The target was a YhcH/YjgK/YiaL family protein from Bacillales.

Target sequence: MITGNIDDLIEQKSLAENLQSKLTFLKEFDSSQYSAGRHDIDENLFFFLNEYETKEEPDCIWEAHRKYLDIHYILEGKENIAVDHINRQQIKENYDEAKDAIFLEGDVQTLIAMNPGDVMICFPKDSHKVGIITEEKQMVKKIVLKVKR

Starting minibinder sequence: SEERRREAARALAEALGMLGYNPEERLSPDLSAEEAARRLAEFIEENARSMRSYFPGGRAAEFVRRMLEAVRSGDPERAEEIAEEVKRHSRPAQ

Structure prediction before any mutation:
Amino acid sequence: MITGNIDDLIEQKSLAENLQSKLTFLKEFDSSQYSAGRHDIDENLFFFLNEYETKEEPDCIWEAHRKYLDIHYILEGKENIAVDHINRQQIKENYDEAKDAIFLEGDVQTLIAMNPGDVMICFPKDSHKVGIITEEKQMVKKIVLKVKR
Amino acid sequence: SEERRREAARALAEALGMLGYNPEERLSPDLSAEEAARRLAEFIEENARSMRSYFPGGRAAEFVRRMLEAVRSGDPERAEEIAEEVKRHSRPAQ
Repeated sequence: MITGNIDDLIEQKSLAENLQSKLTFLKEFDSSQYSAGRHDIDENLFFFLNEYETKEEPDCIWEAHRKYLDIHYILEGKENIAVDHINRQQIKENYDEAKDAIFLEGDVQTLIAMNPGDVMICFPKDSHKVGIITEEKQMVKKIVLKVKR
Repeated sequence: SEERRREAARALAEALGMLGYNPEERLSPDLSAEEAARRLAEFIEENARSMRSYFPGGRAAEFVRRMLEAVRSGDPERAEEIAEEVKRHSRPAQ
């Protein structure tokens, strides 16, 4: 899992070139041109433009993916994202190939505050629980860019 | 009207996209509003069982019925209401 402000991560020479190009795409993104929901770019790249209300931690769900990695980019609002290695967790719902998702259970050990401009890159072994309330329940608007492995 | 049916289909496609589906593969701009609605209803029915992952508390069947009613009636107000409730009550795809 990699996290940081998008402007700092774009300048990070240690990131793979493919990931840097995706961060540049996200920085130039104009969300006003898209409806909320899923948008396909090509067979290797799609994104969600998500809008949702934050919830108490027990009402959020742990998930991970196998075919695509996630790049989360916060546009508006705030959320906490919990992260853990998938091997420390129990399977709640088996992997579903159509969703590219496995759902998990586990205690929260690491919680990352995500503000507008912040990025989190989740690889297949990075289980993540999104949408956790920071100070108060609020709407979050974000992009989740899905990059095929 | 045809315009109202297209508005309803767009709102429902947005809600389905937020749940992680891609209904746009079944909604060509070259289709009539009635044919687009029919195909969207089929898409909702085909995926109804899998939607249970996105609605805690067993509410998936309720939302499926409401989506089908909105698409079949061509009522954009019902479709927009469902999309707003998806934002509040579902766990959107990530």

All structures and effects on binding described here were computed, and none has been tested by experiment.

Design 1 introduced Glu14→Asp into helix 1 of the starting binder, which served as the initial baseline. The glutamate had rested against the target's Ala36. The mutation was predicted to be neutral and was not kept. Aspartate, with the same charge but one methylene fewer, made a hydrogen bond to target Ser35 in place of the packing on Ala36. One modest interaction had apparently been traded for another of similar worth.

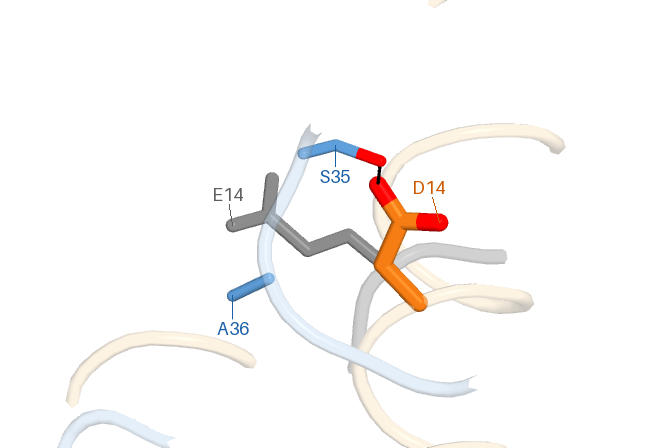
Glu14→Asp beside target Ser35 and Ala36, with the old side chain in gray, the new one in orange and target residues in blue. Each close-up shows one of several predicted models, with close polar atoms joined by dashes; the discussion ignores those that don't recur across predictions.

Design 2 changed the binder's C-terminal residue, Gln94→Arg. The glutamine had packed against target Glu63, His72 and Val130, with hydrogen bonds from its side chain to Lys142 and from its backbone to His65 and Lys146. The calculation disfavored the mutation, and Gln94 stayed. The variant could not be placed reliably on the target, so its contacts were unknown. A longer, positively charged side chain may have been hard to accommodate near the target's lysines.

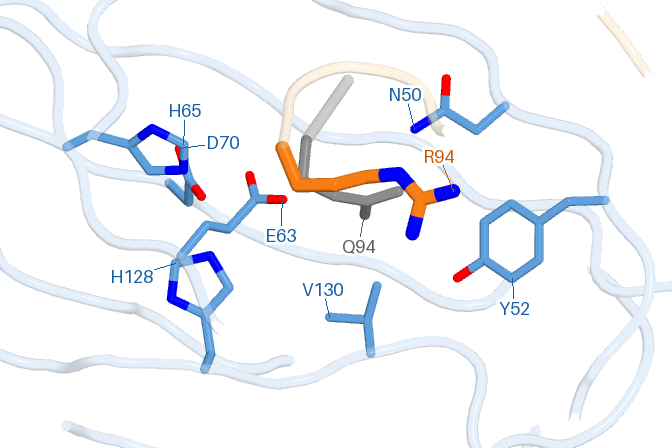
Gln94→Arg with target Asn50, Tyr52, Glu63, His65, Asp70, His128 and Val130.

Design 3 carried Ser90→Asn in the same terminal loop, where the serine's backbone had formed a hydrogen bond with target Lys55. This was a poorer predicted binder, and the baseline stood. No trustworthy bound arrangement emerged. Asparagine could in principle have offered the same backbone bond, so its extra bulk or different conformational preferences perhaps disturbed the loop.

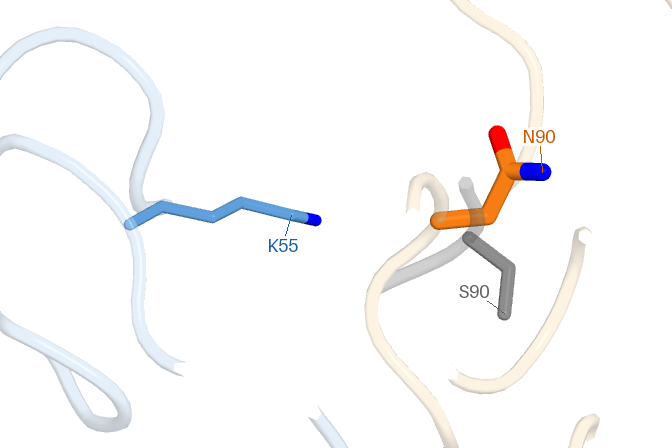
Ser90→Asn next to target Lys55.

Design 4 returned to helix 1 with Glu14→Ser, again replacing the glutamate that lay against target Ala36. The mutation was expected to help, and this design became the baseline. Ser14 formed a hydrogen bond to the backbone of Ala36. Since aspartate had also made a hydrogen bond, to no net benefit, the advantage probably lay in pairing a small, uncharged hydroxyl with the target's main chain. A hydroxyl generally costs less to remove from water than a carboxylate does.

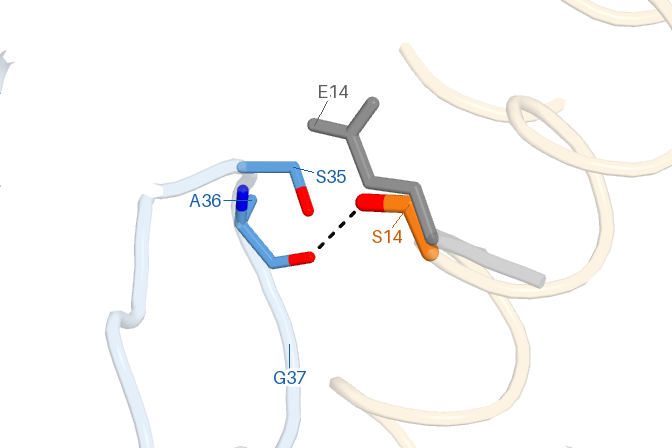
Glu14→Ser alongside target Ser35, Ala36 and Gly37.

In design 5, Ala13→Lys altered the neighboring helix 1 residue, which had no persistent contact with the target. It was predicted to diminish binding and was discarded. The lysine found no lasting partner either, but elsewhere binder Asn22 lost its hydrogen bond to target Asp40, binder Lys87 came off target Met139, and binder Arg91 no longer lay near target Lys92. Such scattered changes suggested a shift in how the whole binder sat.

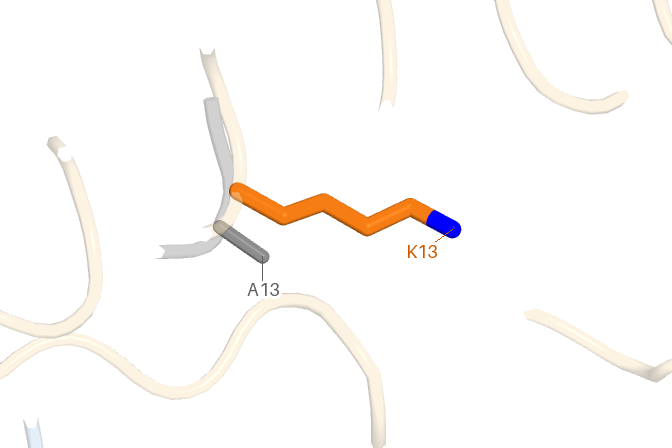
Ala13→Lys, with no target residue near enough to be drawn.

Design 6 made the mutation Ala15→Leu, at another helix 1 position without a regular partner on the target. It was predicted to be deleterious, so alanine was retained. Leu15 did not engage the target itself. In the binder's tail, Arg91 gained a salt bridge to target Glu63 and Pro92 gained packing against target Asn50, while binder Lys87 lost its packing and salt bridge with target Glu51 and its main-chain hydrogen bond with Glu53. The larger side chain may have shifted the helices, with the losses around Lys87 outweighing the gains.

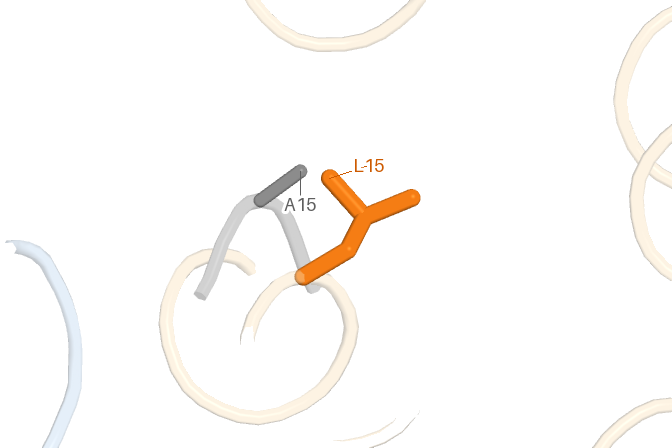
Ala15→Leu, with the target too distant to appear.

Design 7 tested Gln94→Glu, replacing the terminal glutamine that nestled against target Glu63, His72 and Val130 and hydrogen-bonded to Lys142. Predicted binding was essentially unchanged, and the baseline kept glutamine. Glu94 formed a salt bridge with target Lys142, a hydrogen bond with His72 and backbone hydrogen bonds with Glu63 and Lys146, and it touched Val144. It also brought a negative charge close to Glu63. Attraction and repulsion plausibly canceled in this site of mixed charge, which seemed to accept a side chain of glutamine's size more readily than arginine.

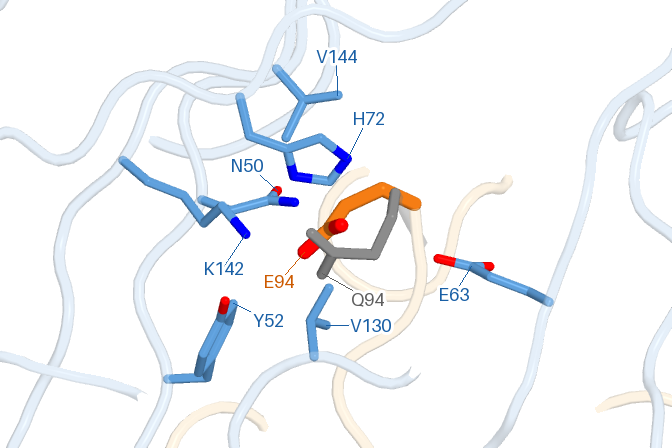
Gln94→Glu among target Asn50, Tyr52, Glu63, His72, Val130, Lys142 and Val144.

Design 8 carried Ala93→Asn, one residue earlier in the tail. The alanine had leaned on target Phe48, with its backbone hydrogen-bonded to Asn50. This mutation was strongly disfavored by the calculation and was dropped. The model gave no dependable picture of the complex. A larger, polar amide may have been a poor substitute for a methyl group against an aromatic ring.

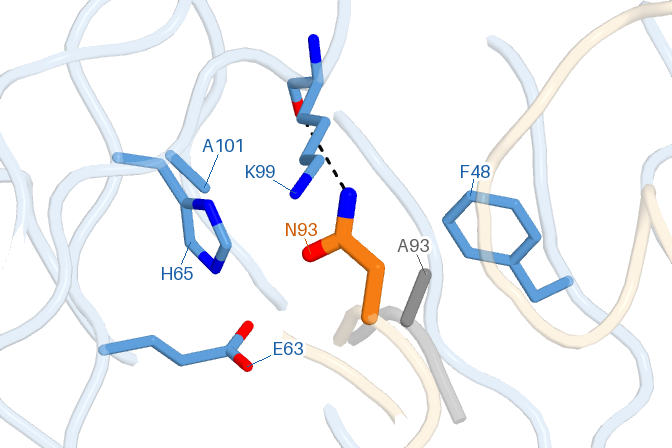
Ala93→Asn with target Phe48, Glu63, His65, Lys99 and Ala101.

Design 9 reversed a charge in helix 1 through Arg10→Glu. The arginine had made no sustained contact with the target. The result was a much poorer predicted binder, and Arg10 remained. The variant's position on the target was uncertain, and direct contacts did not explain the loss. An effect on the binder's own fold or overall charge was possible.

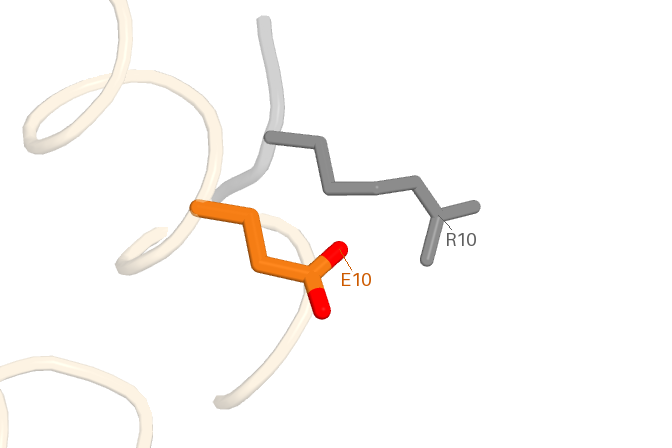
Arg10→Glu, with no target residue within drawing range.

Design 10 trimmed a binder loop residue, Leu31→Ala, that had not consistently touched the target. The mutation was expected to hurt and was not carried forward. Alanine likewise had no stable partner, so the interface offered no explanation, although the leucine may have supported packing within the binder.

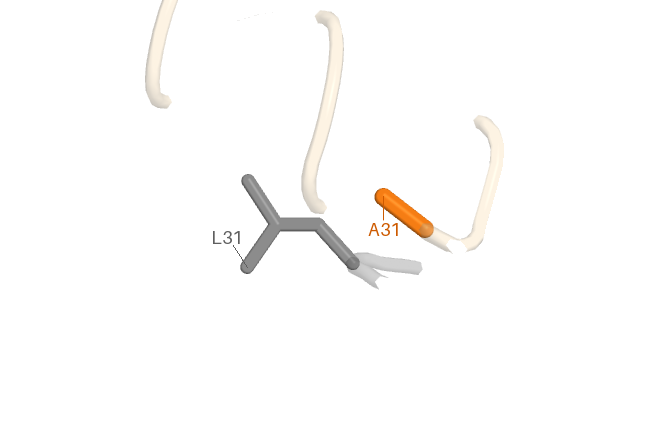
Leu31→Ala, with no target residue close enough to show.

Design 11 combined Asn22→Asp + Asn47→Gln + Ser53→Arg. Asn22, in the loop after helix 1, had lain against target Arg38 and hydrogen-bonded to Asp40. In helix 2, Asn47 had lacked a lasting target contact, while Ser53 had hydrogen-bonded to target Glu93 and touched Phe103. The combination was predicted to boost binding greatly, and all three mutations joined Ser14 in the baseline.

Arg53 packed against target Glu93 and Phe103 and formed salt bridges with Glu93 and Asp96, despite the positive charge of Lys99 nearby. Asp22 kept the packing on target Arg38 and added a salt bridge to it, though it sat near the similarly charged Asp40. Gln47 remained unengaged, and binder Tyr54 gained contact with target Ile61. Better charge pairing was a likely source of the gain, but this design alone could not divide the credit.

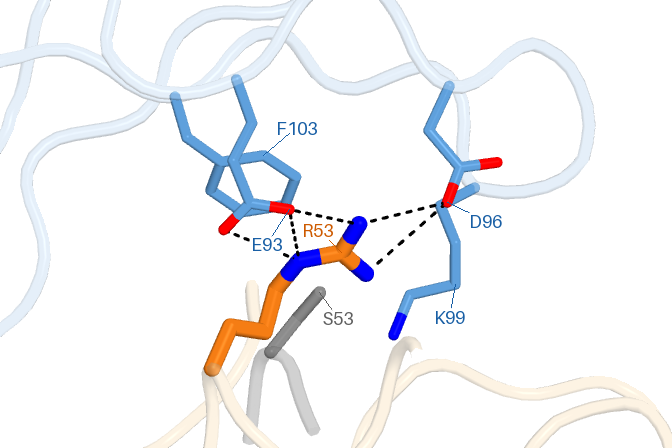
Ser53→Arg with target Glu93, Asp96, Lys99 and Phe103.

Design 12 added Ala11→Val at a helix 1 position that had no enduring contact with the target. The calculation favored it, and it became the new baseline. Valine made no steady contact either, leaving the gain unexplained by the interface. Its branched, nonpolar side chain might have improved the binder's internal packing.

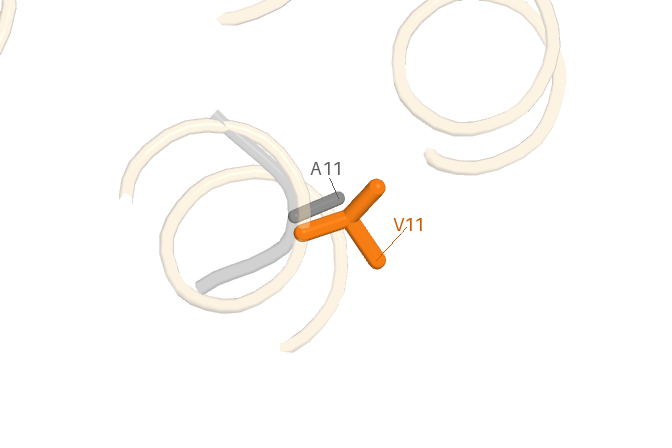
Ala11→Val, with no target residue near enough to be included.

Design 13 made the single reversion Arg53→Ser, removing the arginine that bridged to target Glu93 and Asp96 and rested on Phe103. It was predicted to be strongly deleterious, and the baseline kept Arg53. Serine still touched Phe103 and hydrogen-bonded to Glu93, but the salt bridges were gone. Binder Leu19 and Tyr54 also lost their hydrogen bonds to target Lys99, and Tyr54 left Ile61. Contacts gained by binder Ala93 with target Phe48 and by binder Gln94 with target Lys142 did not compensate. By isolating position 53, this comparison suggested that arginine's reach and charge accounted for much of the gain in design 11.

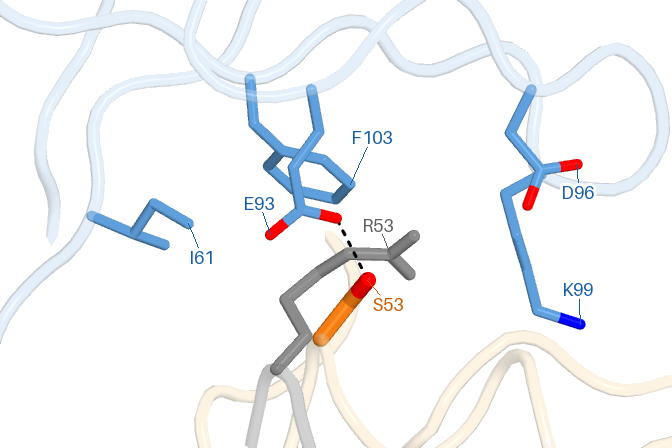
Arg53→Ser with target Ile61, Glu93, Asp96, Lys99 and Phe103.

Design 14 combined Gly17→Ser + Pro92→Val + Ala93→Leu. Gly17 in helix 1 had only grazed target Gly37, Arg38, Phe48 and Asn50. In the tail, Pro92 had packed against target Tyr52, Lys55, Val130 and Gly131, while Ala93 in this baseline had just brushed Asn50, Glu63 and Val130. Together the mutations were expected to hurt considerably, and none was kept.

Ser17 pressed against target Gly37 and Arg38 and hydrogen-bonded to the latter's backbone. Val92 retained the proline's partners except Lys55, and Leu93 made only the same glancing contacts as alanine. Binder Arg88 lost its backbone hydrogen bond to target Lys55, and binder Asp22 was no longer near target Asp40. Losing proline's rigidity or adding bulk at position 17 or 93 could have been responsible, but the effects could not be separated.

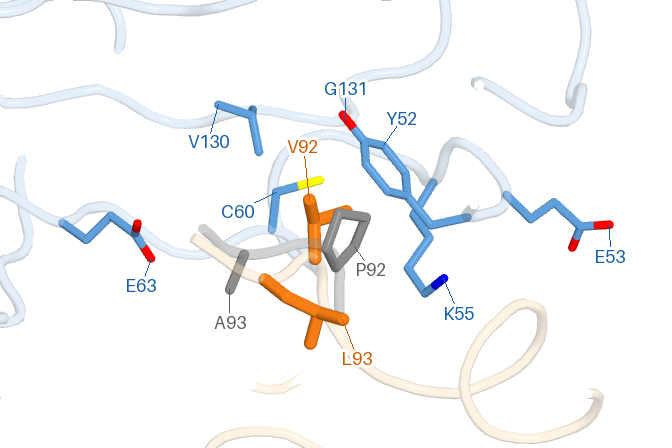
Pro92→Val + Ala93→Leu with target Tyr52, Glu53, Lys55, Cys60, Glu63, Val130 and Gly131.

Design 15 carried Met18→Phe + Asp22→Asn + Lys87→Arg. Met18 in helix 1 had rested on target Ala36, and Asp22 had packed and paired its charge with Arg38. Lys87 in helix 4 had lain against target Glu51 and Met139, with a salt bridge to Glu51 and a main-chain hydrogen bond to Glu53. This was a poorer predicted binder, and the baseline was unchanged.

Phe18 merely skimmed target Phe48 and Asn50, Asn22 exchanged the Arg38 interactions for a hydrogen bond to Asp40, and Arg87 held Glu53 and Met139 but lost Glu51. Binder Tyr21, Pro23 and Gln47 gained contacts with target Arg38, His39 and Lys99, respectively, and some like charges moved apart, but binder Ser14 lost its bond to Ala36. The missing salt bridges may have outweighed the gains, though no single mutation could be blamed.

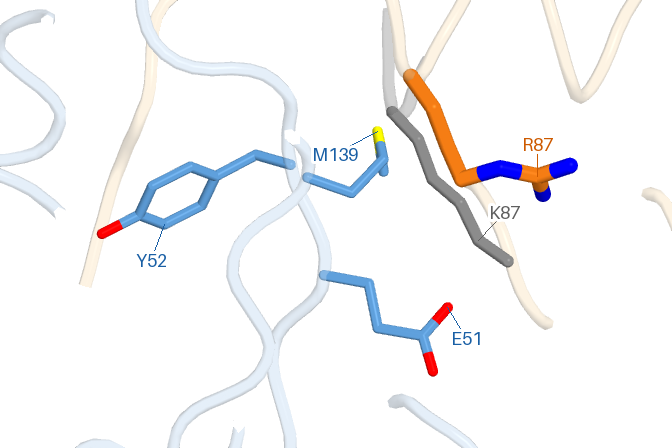
Lys87→Arg beside target Glu51, Tyr52 and Met139.

The best design overall was design 12, a far better predicted binder than the start, with a confidently modeled interface. It carried Ala11→Val + Glu14→Ser + Asn22→Asp + Asn47→Gln + Ser53→Arg.

Final sequence: SEERRREAARVLASALGMLGYDPEERLSPDLSAEEAARRLAEFIEEQARSMRRYFPGGRAAEFVRRMLEAVRSGDPERAEEIAEEVKRHSRPAQ

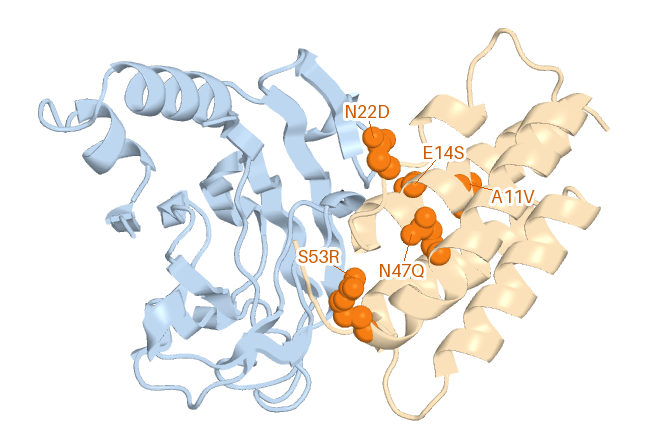
The whole final complex, with the target in pale blue, the binder in pale orange and side chains that differ from the start as orange spheres.

For this target, the predictions most clearly favored a long, positive arginine at binder position 53, reaching target Glu93 and Asp96 and lying against Phe103. They also favored a small, neutral serine at 14 for the backbone of target Ala36, and valine at 11 for less evident reasons. The preferred interface further paired binder Asp22 with target Arg38, Lys87 with target Glu51 and Met139, Met18 with target Ala36, and Tyr54 with target Ile61 and Lys99, although none of these was tested alone.

In the tail, the calculations favored keeping small residues at 90 and 93, glutamine or the similarly sized glutamate at 94, and, less certainly, proline at 92 against target Tyr52. They disfavored asparagine at 90 or 93 and arginine at 94. They also argued against treating positions outside the interface as free to change, since glutamate at 10, lysine at 13, leucine at 15 and alanine at 31 were each predicted to diminish binding.